# Designing a minibinder for a Desantisbacteria sorting-domain protein

How do you grip a surface that mixes greasy side chains with exposed backbone and scattered charges? Hydrophobic groups need close-fitting partners, while any polar group that gives up its water needs a hydrogen bond in return. That is the problem posed by this site on a secretion system C-terminal sorting domain-containing protein from Candidatus Desantisbacteria. All structures and binding effects below are computed predictions, not measurements.

Target sequence: MAIPYSDIGNINENTLMLYTFNETTGNWEEVPNCWVDTTHNIIYGTLTLTHFTLIAPLVSITFAPTNNDAYCYPNPWEKNDPKQGGSYIYFANVSQGSTIKIYNIAGEEIDKINVTECPQKWDISNKNIASGIYIYLITNDQNQKATGKIGIIK

Starting binder: SEAERRAEAERLIALGAEAIALQLGVPVRDLTITVERRRDGDRNYYEAIIKHRPNAPRGFYLYMYDN

Co-folded model of the target and the binder:
Amino acid sequence: MAIPYSDIGNINENTLMLYTFNETTGNWEEVPNCWVDTTHNIIYGTLTLTHFTLIAPLVSITFAPTNNDAYCYPNPWEKNDPKQGGSYIYFANVSQGSTIKIYNIAGEEIDKINVTECPQKWDISNKNIASGIYIYLITNDQNQKATGKIGIIK
Amino acid sequence: SEAERRAEAERLIALGAEAIALQLGVPVRDLTITVERRRDGDRNYYEAIIKHRPNAPRGFYLYMYDN
Repeated sequence: MAIPYSDIGNINENTLMLYTFNETTGNWEEVPNCWVDTTHNIIYGTLTLTHFTLIAPLVSITFAPTNNDAYCYPNPWEKNDPKQGGSYIYFANVSQGSTIKIYNIAGEEIDKINVTECPQKWDISNKNIASGIYIYLITNDQNQKATGKIGIIK
Repeated sequence: SEAERRAEAERLIALGAEAIALQLGVPVRDLTITVERRRDGDRNYYEAIIKHRPNAPRGFYLYMYDN
């Protein structure tokens, strides 16, 4: 099955998966053998359709095996974008049981998030966080580490 | 009936739109949704195009097929 996509915003298209919605469980289920053709903007997957089925491309909602492909969105986060709903930054492709630490450019830890969901949300609206560049460090129980940068514009 | 199938497709499209809104970090009410019934050979399906802004050049595509 081949599904086109085009309006992905700040989402890394290589992290898209194809999902079907299971109405009985109320859960999204990952389509097997997903891969993304970034040249033609198409997601492939193996589907056997037995009933009327909603099929959607989503950022992976299952924990990743490692944090190697972890990233955050929106990046930059912009307070005054009227189409940016809410005060959350999301960490995609995070591994289960990881800890995310946020540092300012001076190297001070300003926040810590325990990963309990994927994508893991981070609420910045109720925090005294100034506009600027921040660094995240994700560490799991096996001392595997990943880092990246966050732009915040308040 | 065709009306019943379209109503079901629109219900499922609403669920997909909420998932897309969450992925984009925007309210679902800010999404523009266009739904068309299409045929590919002997197979009927619904295609929904979901855009974050009404005039955006880009959109997410959702499909609903049956056997």

The 67-residue binder lays its first helix across target F21, W28, F52, L54 and L58. Its third strand pairs with the target backbone at I55, and the loop before that strand reaches target S6 and D7. Each design is made from, and compared with, the best design so far. Swap positions always refer to the binder.

## 1. Position 60

Swapping F to R at position 60 raises predicted affinity sharply. Both side chains sit on the third strand against target I8, so packing doesn't explain the gain. The new feature is nearby, where binder R58 hydrogen bonds to the backbone of target D7, suggesting that the loop settles better. R60 is carried forward.

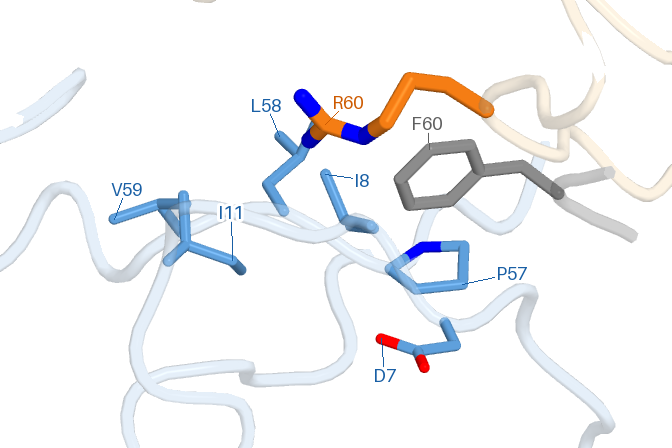
F to R at position 60 near target D7, I8 and P57, with the old side chain gray, the new one orange and target residues blue. Dashes in these pictures mark polar contacts in a single prediction; the discussion ignores those that don't recur across predictions.

## 2. Positions 22 and 63

With L to A at position 22 and Y to P at position 63, predicted affinity falls steeply, and no reliable pose emerges. Binder L22 had a backbone hydrogen bond to target Y90, while binder Y63 lay against target I3, P4 and P57 and paired with I55. Proline lacks a backbone NH and could disrupt that pairing, though either swap may contribute.

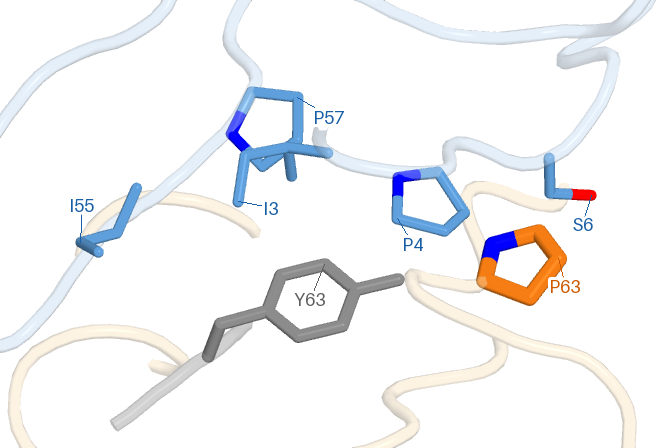
Y to P at position 63, laid onto the earlier pose, near target I3, P4 and I55.

## 3. Positions 22 and 60

Combining L to V at position 22 with R to F at position 60 brings a large fall in predicted affinity. The helix valine only grazes target Y90, without the old backbone hydrogen bond. The restored phenylalanine touches target I8 and P57, but binder R58 loses its hold on target D7. That echoes design 1, although valine may share the blame.

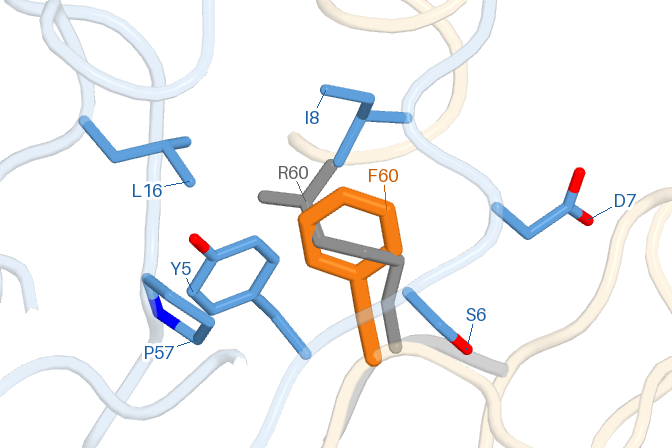
R to F at position 60 near target D7, I8 and P57, with the old binder laid onto the new pose.

## 4. Positions 11 and 16

Predicted affinity falls a long way with R to H at position 11 and G to W at position 16, leaving no trustworthy pose. Both are helix positions. Binder R11 formed a salt bridge with target E23, which a shorter, mostly neutral histidine is unlikely to keep. Binder G16 skimmed target W28 and L54, where tryptophan may not fit.

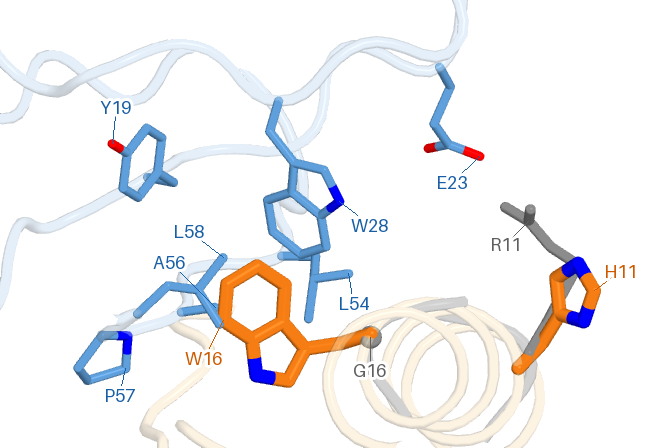
G to W at position 16 and R to H at position 11, laid onto the earlier pose, near target E23, W28 and L54.

## 5. Positions 5 and 63

R to W at position 5 plus Y to F at position 63 lowers predicted affinity greatly. The helix tryptophan rests on target F52, as arginine did. Phenylalanine keeps the pairing with target I55 but loses the P57 contact and the hydrogen bond to the P4 backbone. Binder R58 and Y65 also lose hydrogen bonds, to target D7 and T53. The missing hydroxyl is a plausible culprit, but it isn't isolated here.

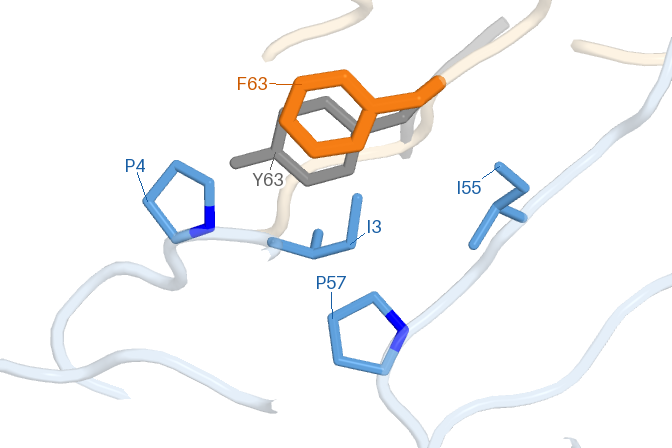
Y to F at position 63 beside target I3, P4, I55 and P57.

## 6. Positions 61 and 63

Changing Y to L at position 61 and Y to G at position 63 makes predicted affinity fall heavily, with no dependable pose. Binder Y61 covered target Y5 and S6, and binder Y63 covered target I3, P4 and P57. Removing both rings probably strips away too much surface, and glycine may also loosen the strand.

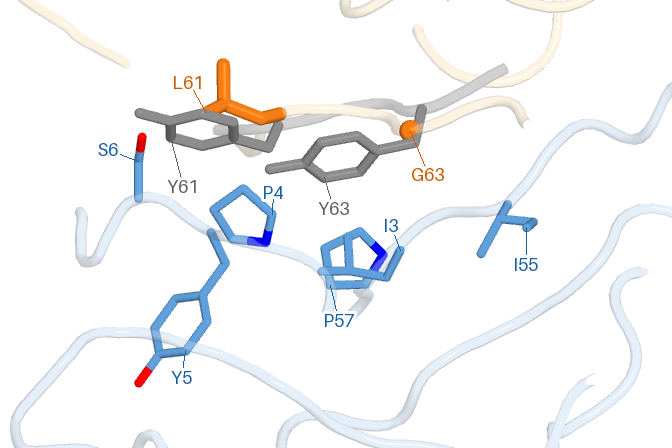
Y to G at position 63 and Y to L at position 61 near target P4, Y5, S6 and I55.

## 7. Position 58

On its own, R to M at position 58 causes a large fall in predicted affinity. The loop arginine lay against target D7 and I8 and hydrogen bonded to the D7 backbone. Methionine merely brushes S6 and D7, and binder Y63 loses its bond to target P4. A long side chain seems insufficient here without a hydrogen-bond donor at its tip.

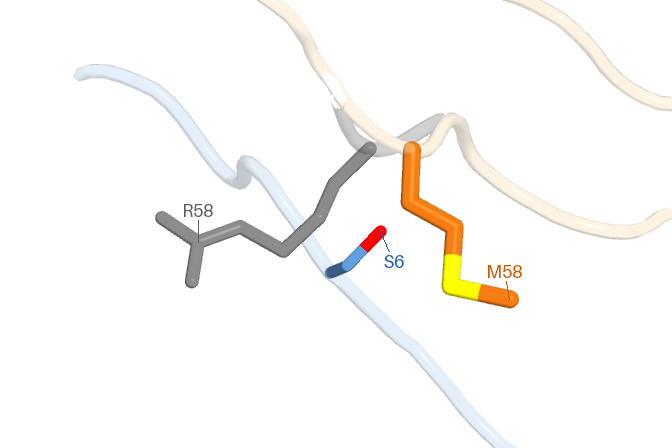
R to M at position 58 near target S6, with the old binder laid onto the new pose.

## 8. Positions 9 and 58

A to F at position 9 with R to V at position 58 sends predicted affinity far down. The helix alanine sat against target F52, yet the larger ring finds no consistent partner. Valine loses the bond to target D7. The binder shifts, and its R11 salt bridge to target E23 breaks. Crowding and a lost loop anchor could both be involved.

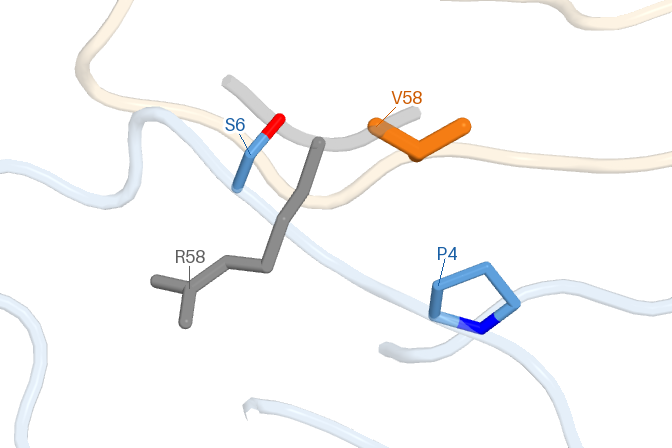
R to V at position 58 near target P4 and S6, with the old binder laid onto the new pose.

## 9. Position 25

Predicted affinity falls sharply after G to A at position 25. This loop glycine made a backbone hydrogen bond to target Y90. Alanine touches target P74 and Y90 instead, while binder L22 also trades its Y90 hydrogen bond for packing. The loop may need a backbone shape that glycine adopts most easily.

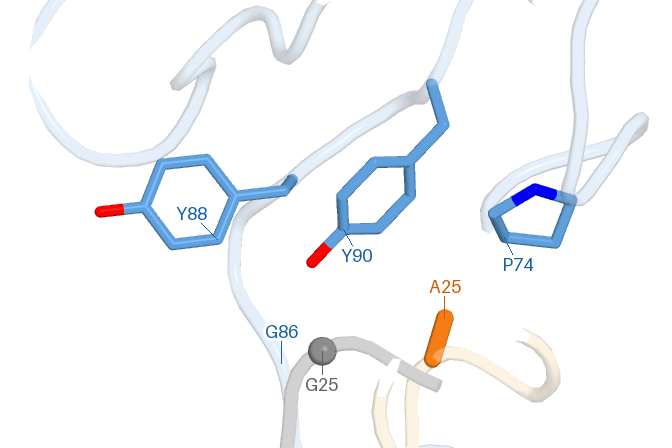
G to A at position 25 near target P74, Y88 and Y90.

## 10. Positions 11 and 58

Pairing R to K at position 11 with R to L at position 58 gives a steep fall in predicted affinity. Lysine keeps the positive charge but not the salt bridge to target E23. Leucine still touches target I8, but its side chain cannot hydrogen bond to D7. Arginine's reach and broad polar tip may matter at either position.

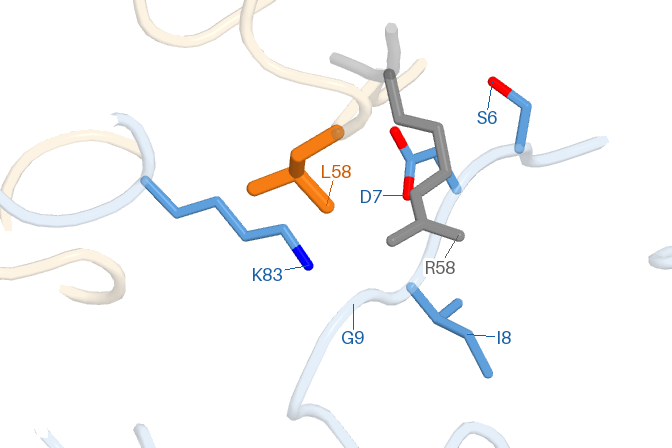
R to L at position 58 near target S6, D7 and I8.

## 11. Position 20

The swap of I to F at position 20 cuts predicted affinity severely, and the pose becomes uncertain. This helix isoleucine had only a glancing contact with target L58, so lost contacts explain little. The ring may crowd the interface or disturb the binder's own packing.

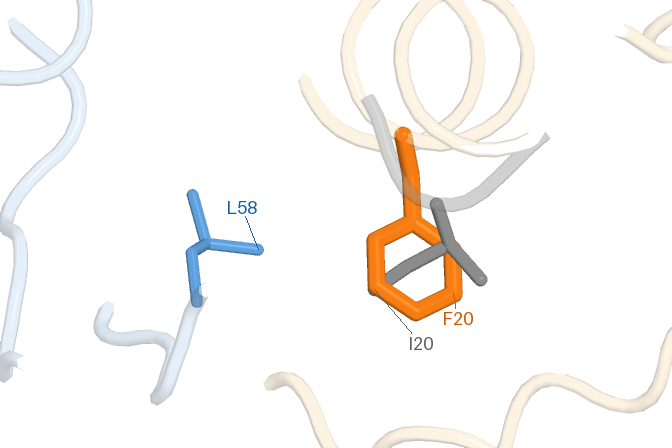
I to F at position 20 beside target L58.

## 12. Position 52

With H to I at position 52, predicted affinity falls. The loop residue's contact moves from target G85 to K83. Binder R60 gains a hydrogen bond to the target P57 backbone, but binder R58 and Y63 lose theirs to target D7 and P4. The cost may therefore lie away from the swap itself.

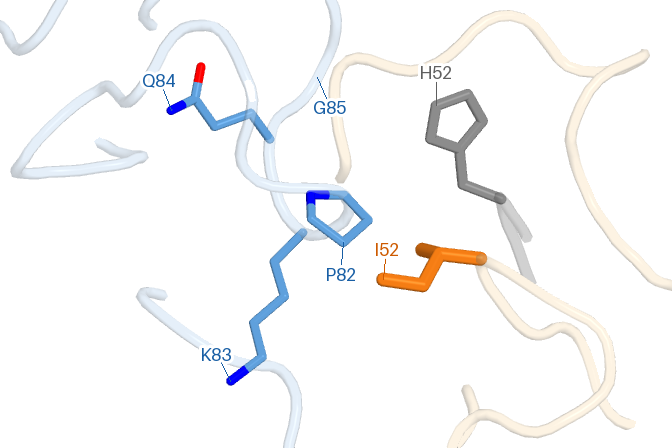
H to I at position 52 near target K83, Q84 and G85.

## 13. Positions 15 and 22

L to I at position 15 together with L to W at position 22 raises predicted affinity. On the helix, isoleucine keeps the contact with target F21 and adds L54. Tryptophan retains the backbone hydrogen bond to target Y90 and spreads over Y90, E117, P119 and K121. A broad ring suits such a patch of rings and long side chains, though the credit can't be divided. Both swaps are carried forward.

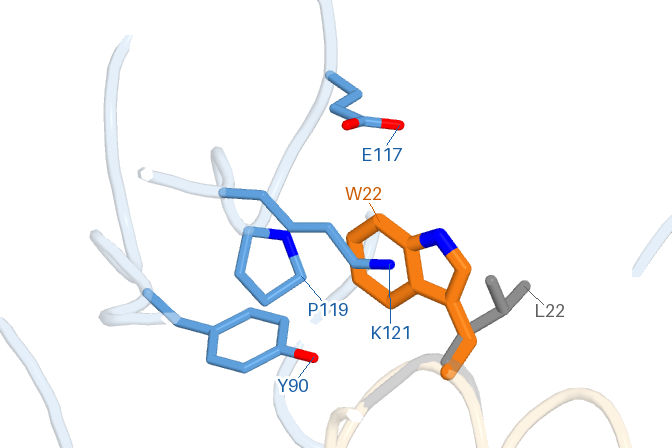
L to W at position 22 among target Y90, E117, P119 and K121.

## 14. Position 19

Predicted affinity rises with A to M at position 19. Alanine touched target W28, and methionine reaches from the helix to both W28 and L58, plausibly because its flexible chain can follow this hydrophobic surface. Elsewhere, binder D66 picks up target H51 and binder Y65 leaves target I3. This becomes the best design so far.

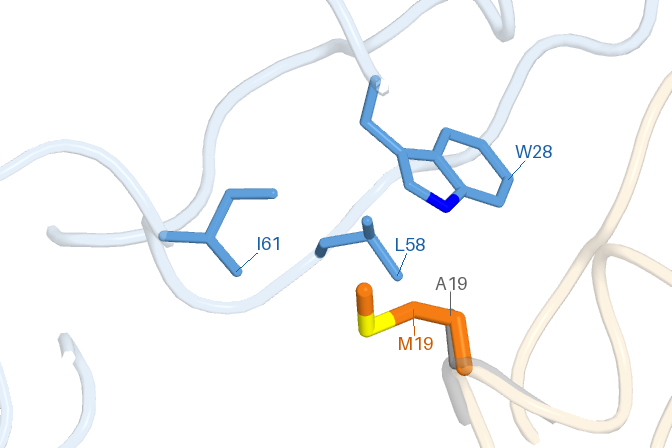
A to M at position 19 near target W28, L58 and I61.

## 15. Positions 62 and 65

A large fall in predicted affinity follows L to E at position 62 and Y to W at position 65. Binder L62 rested on target L54, while binder Y65 touched target M1 and I55 and paired with T53. Neither new strand residue holds a stable contact, and the binder moves. A charge against leucine is probably costly, and tryptophan may fit poorly too.

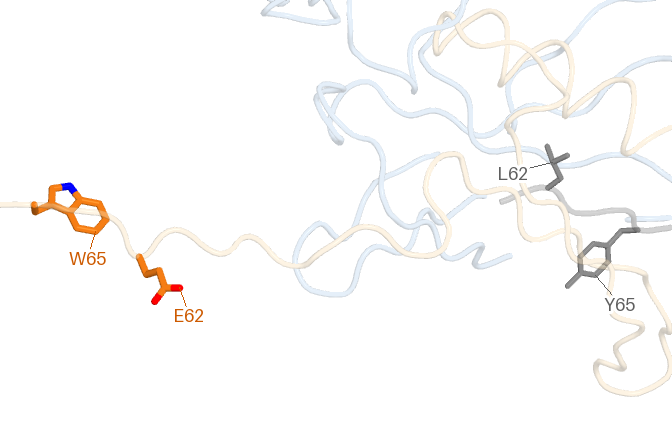
Y to W at position 65 and L to E at position 62, with the old binder laid onto the new pose and no target residue close enough to draw.

## 16. Positions 16 and 64

G to Y at position 16 with M to Q at position 64 lowers predicted affinity substantially. Tyrosine reaches target W28, L54, A56, P57 and L58 and hydrogen bonds to the P57 backbone. However, the strand glutamine trades target L54 for T53, binder I15 also leaves L54, and binder R5 and Y46 leave target F52. The new contacts may come at the expense of the existing hydrophobic fit.

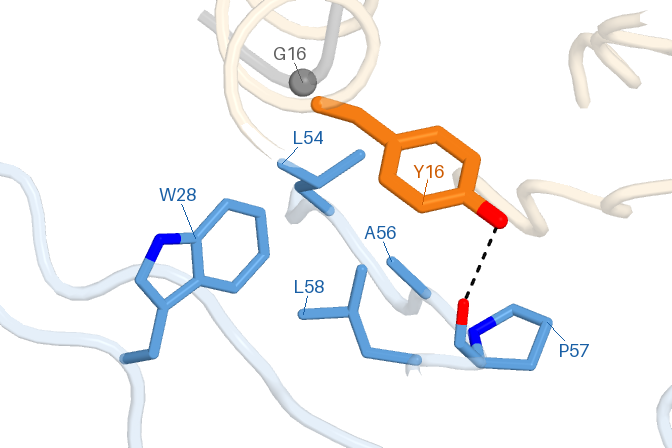
G to Y at position 16 among target W28, L54, P57 and L58.

## 17. Positions 16 and 60

Swapping G to N at position 16 and R to Y at position 60 makes predicted affinity fall sharply. Asparagine only grazes target F52 and L54. Arginine was by now only brushing target I8 and V59, whereas tyrosine lands on W28 and A56 in a shifted pose. Binder I15 loses target F21 and L54, and binder W22 loses its hydrogen bond to target Y90. Either swap could be displacing the helix.

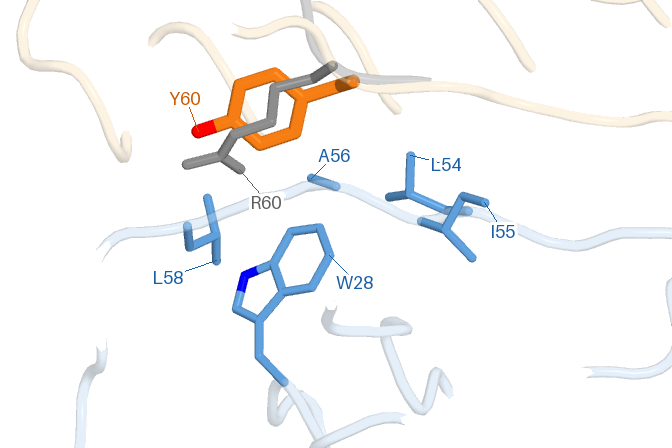
R to Y at position 60 near target W28 and A56, with the old binder laid onto the new pose.

## 18. Position 63

Y to M at position 63 lowers predicted affinity. Methionine keeps the contact with target I3 and the pairing with I55, but loses both packing and hydrogen bonding with P4. Binder R58 also loses its bond to target D7. With no other swap present, this suggests that tyrosine's side chain contributes beyond the backbone pairing.

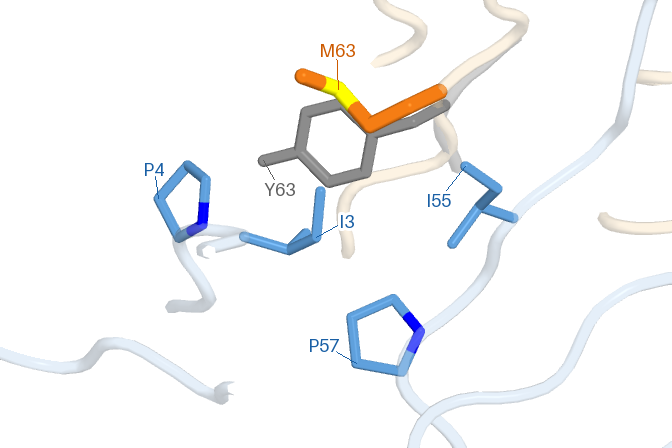
Y to M at position 63 beside target I3, P4 and I55.

## What this target wants

Design 14 is the best overall, with a confidently modelled interface and far higher predicted affinity than the start. It carries L to I at position 15, A to M at position 19, L to W at position 22 and F to R at position 60.

Final binder: SEAERRAEAERLIAIGAEMIAWQLGVPVRDLTITVERRRDGDRNYYEAIIKHRPNAPRGRYLYMYDN

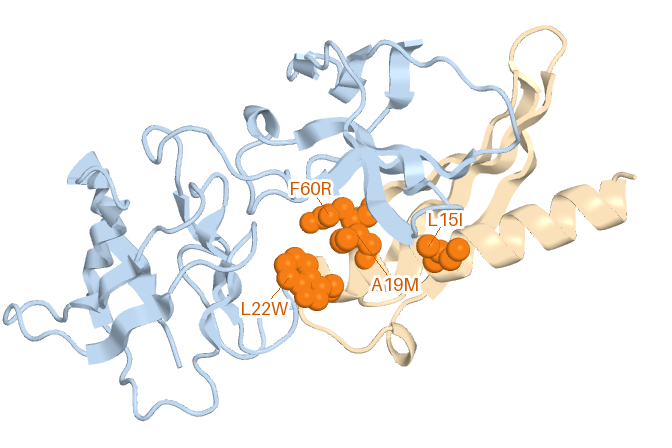
The final complex, with the target pale blue, the binder pale orange and the side chains that differ from the start as orange spheres.

The predictions favor a well-fitted hydrophobic helix face: binder I15 on target F21 and L54, binder M19 on target W28 and L58, and binder W22 on the patch around target Y90. They also favor keeping the third strand paired with target T53 and I55, with tyrosines at binder positions 61, 63 and 65 and nonpolar L62 and M64 facing target L54.

Around the edges, the predictions favor binder R58 for its hydrogen bond to the target D7 backbone, and R60 over phenylalanine, apparently for an indirect effect. Binder G25 and H52 are worth keeping, as is the salt bridge from binder R11 to target E23.

Avoid nonpolar replacements at binder position 58, alanine at 25 and phenylalanine at 20. Larger residues at 9 and 16 and polar ones at 62 and 64 also look risky, though they appear only in paired swaps. Added bulk fares best where it extends the packing and leaves the existing hydrogen bonds in place.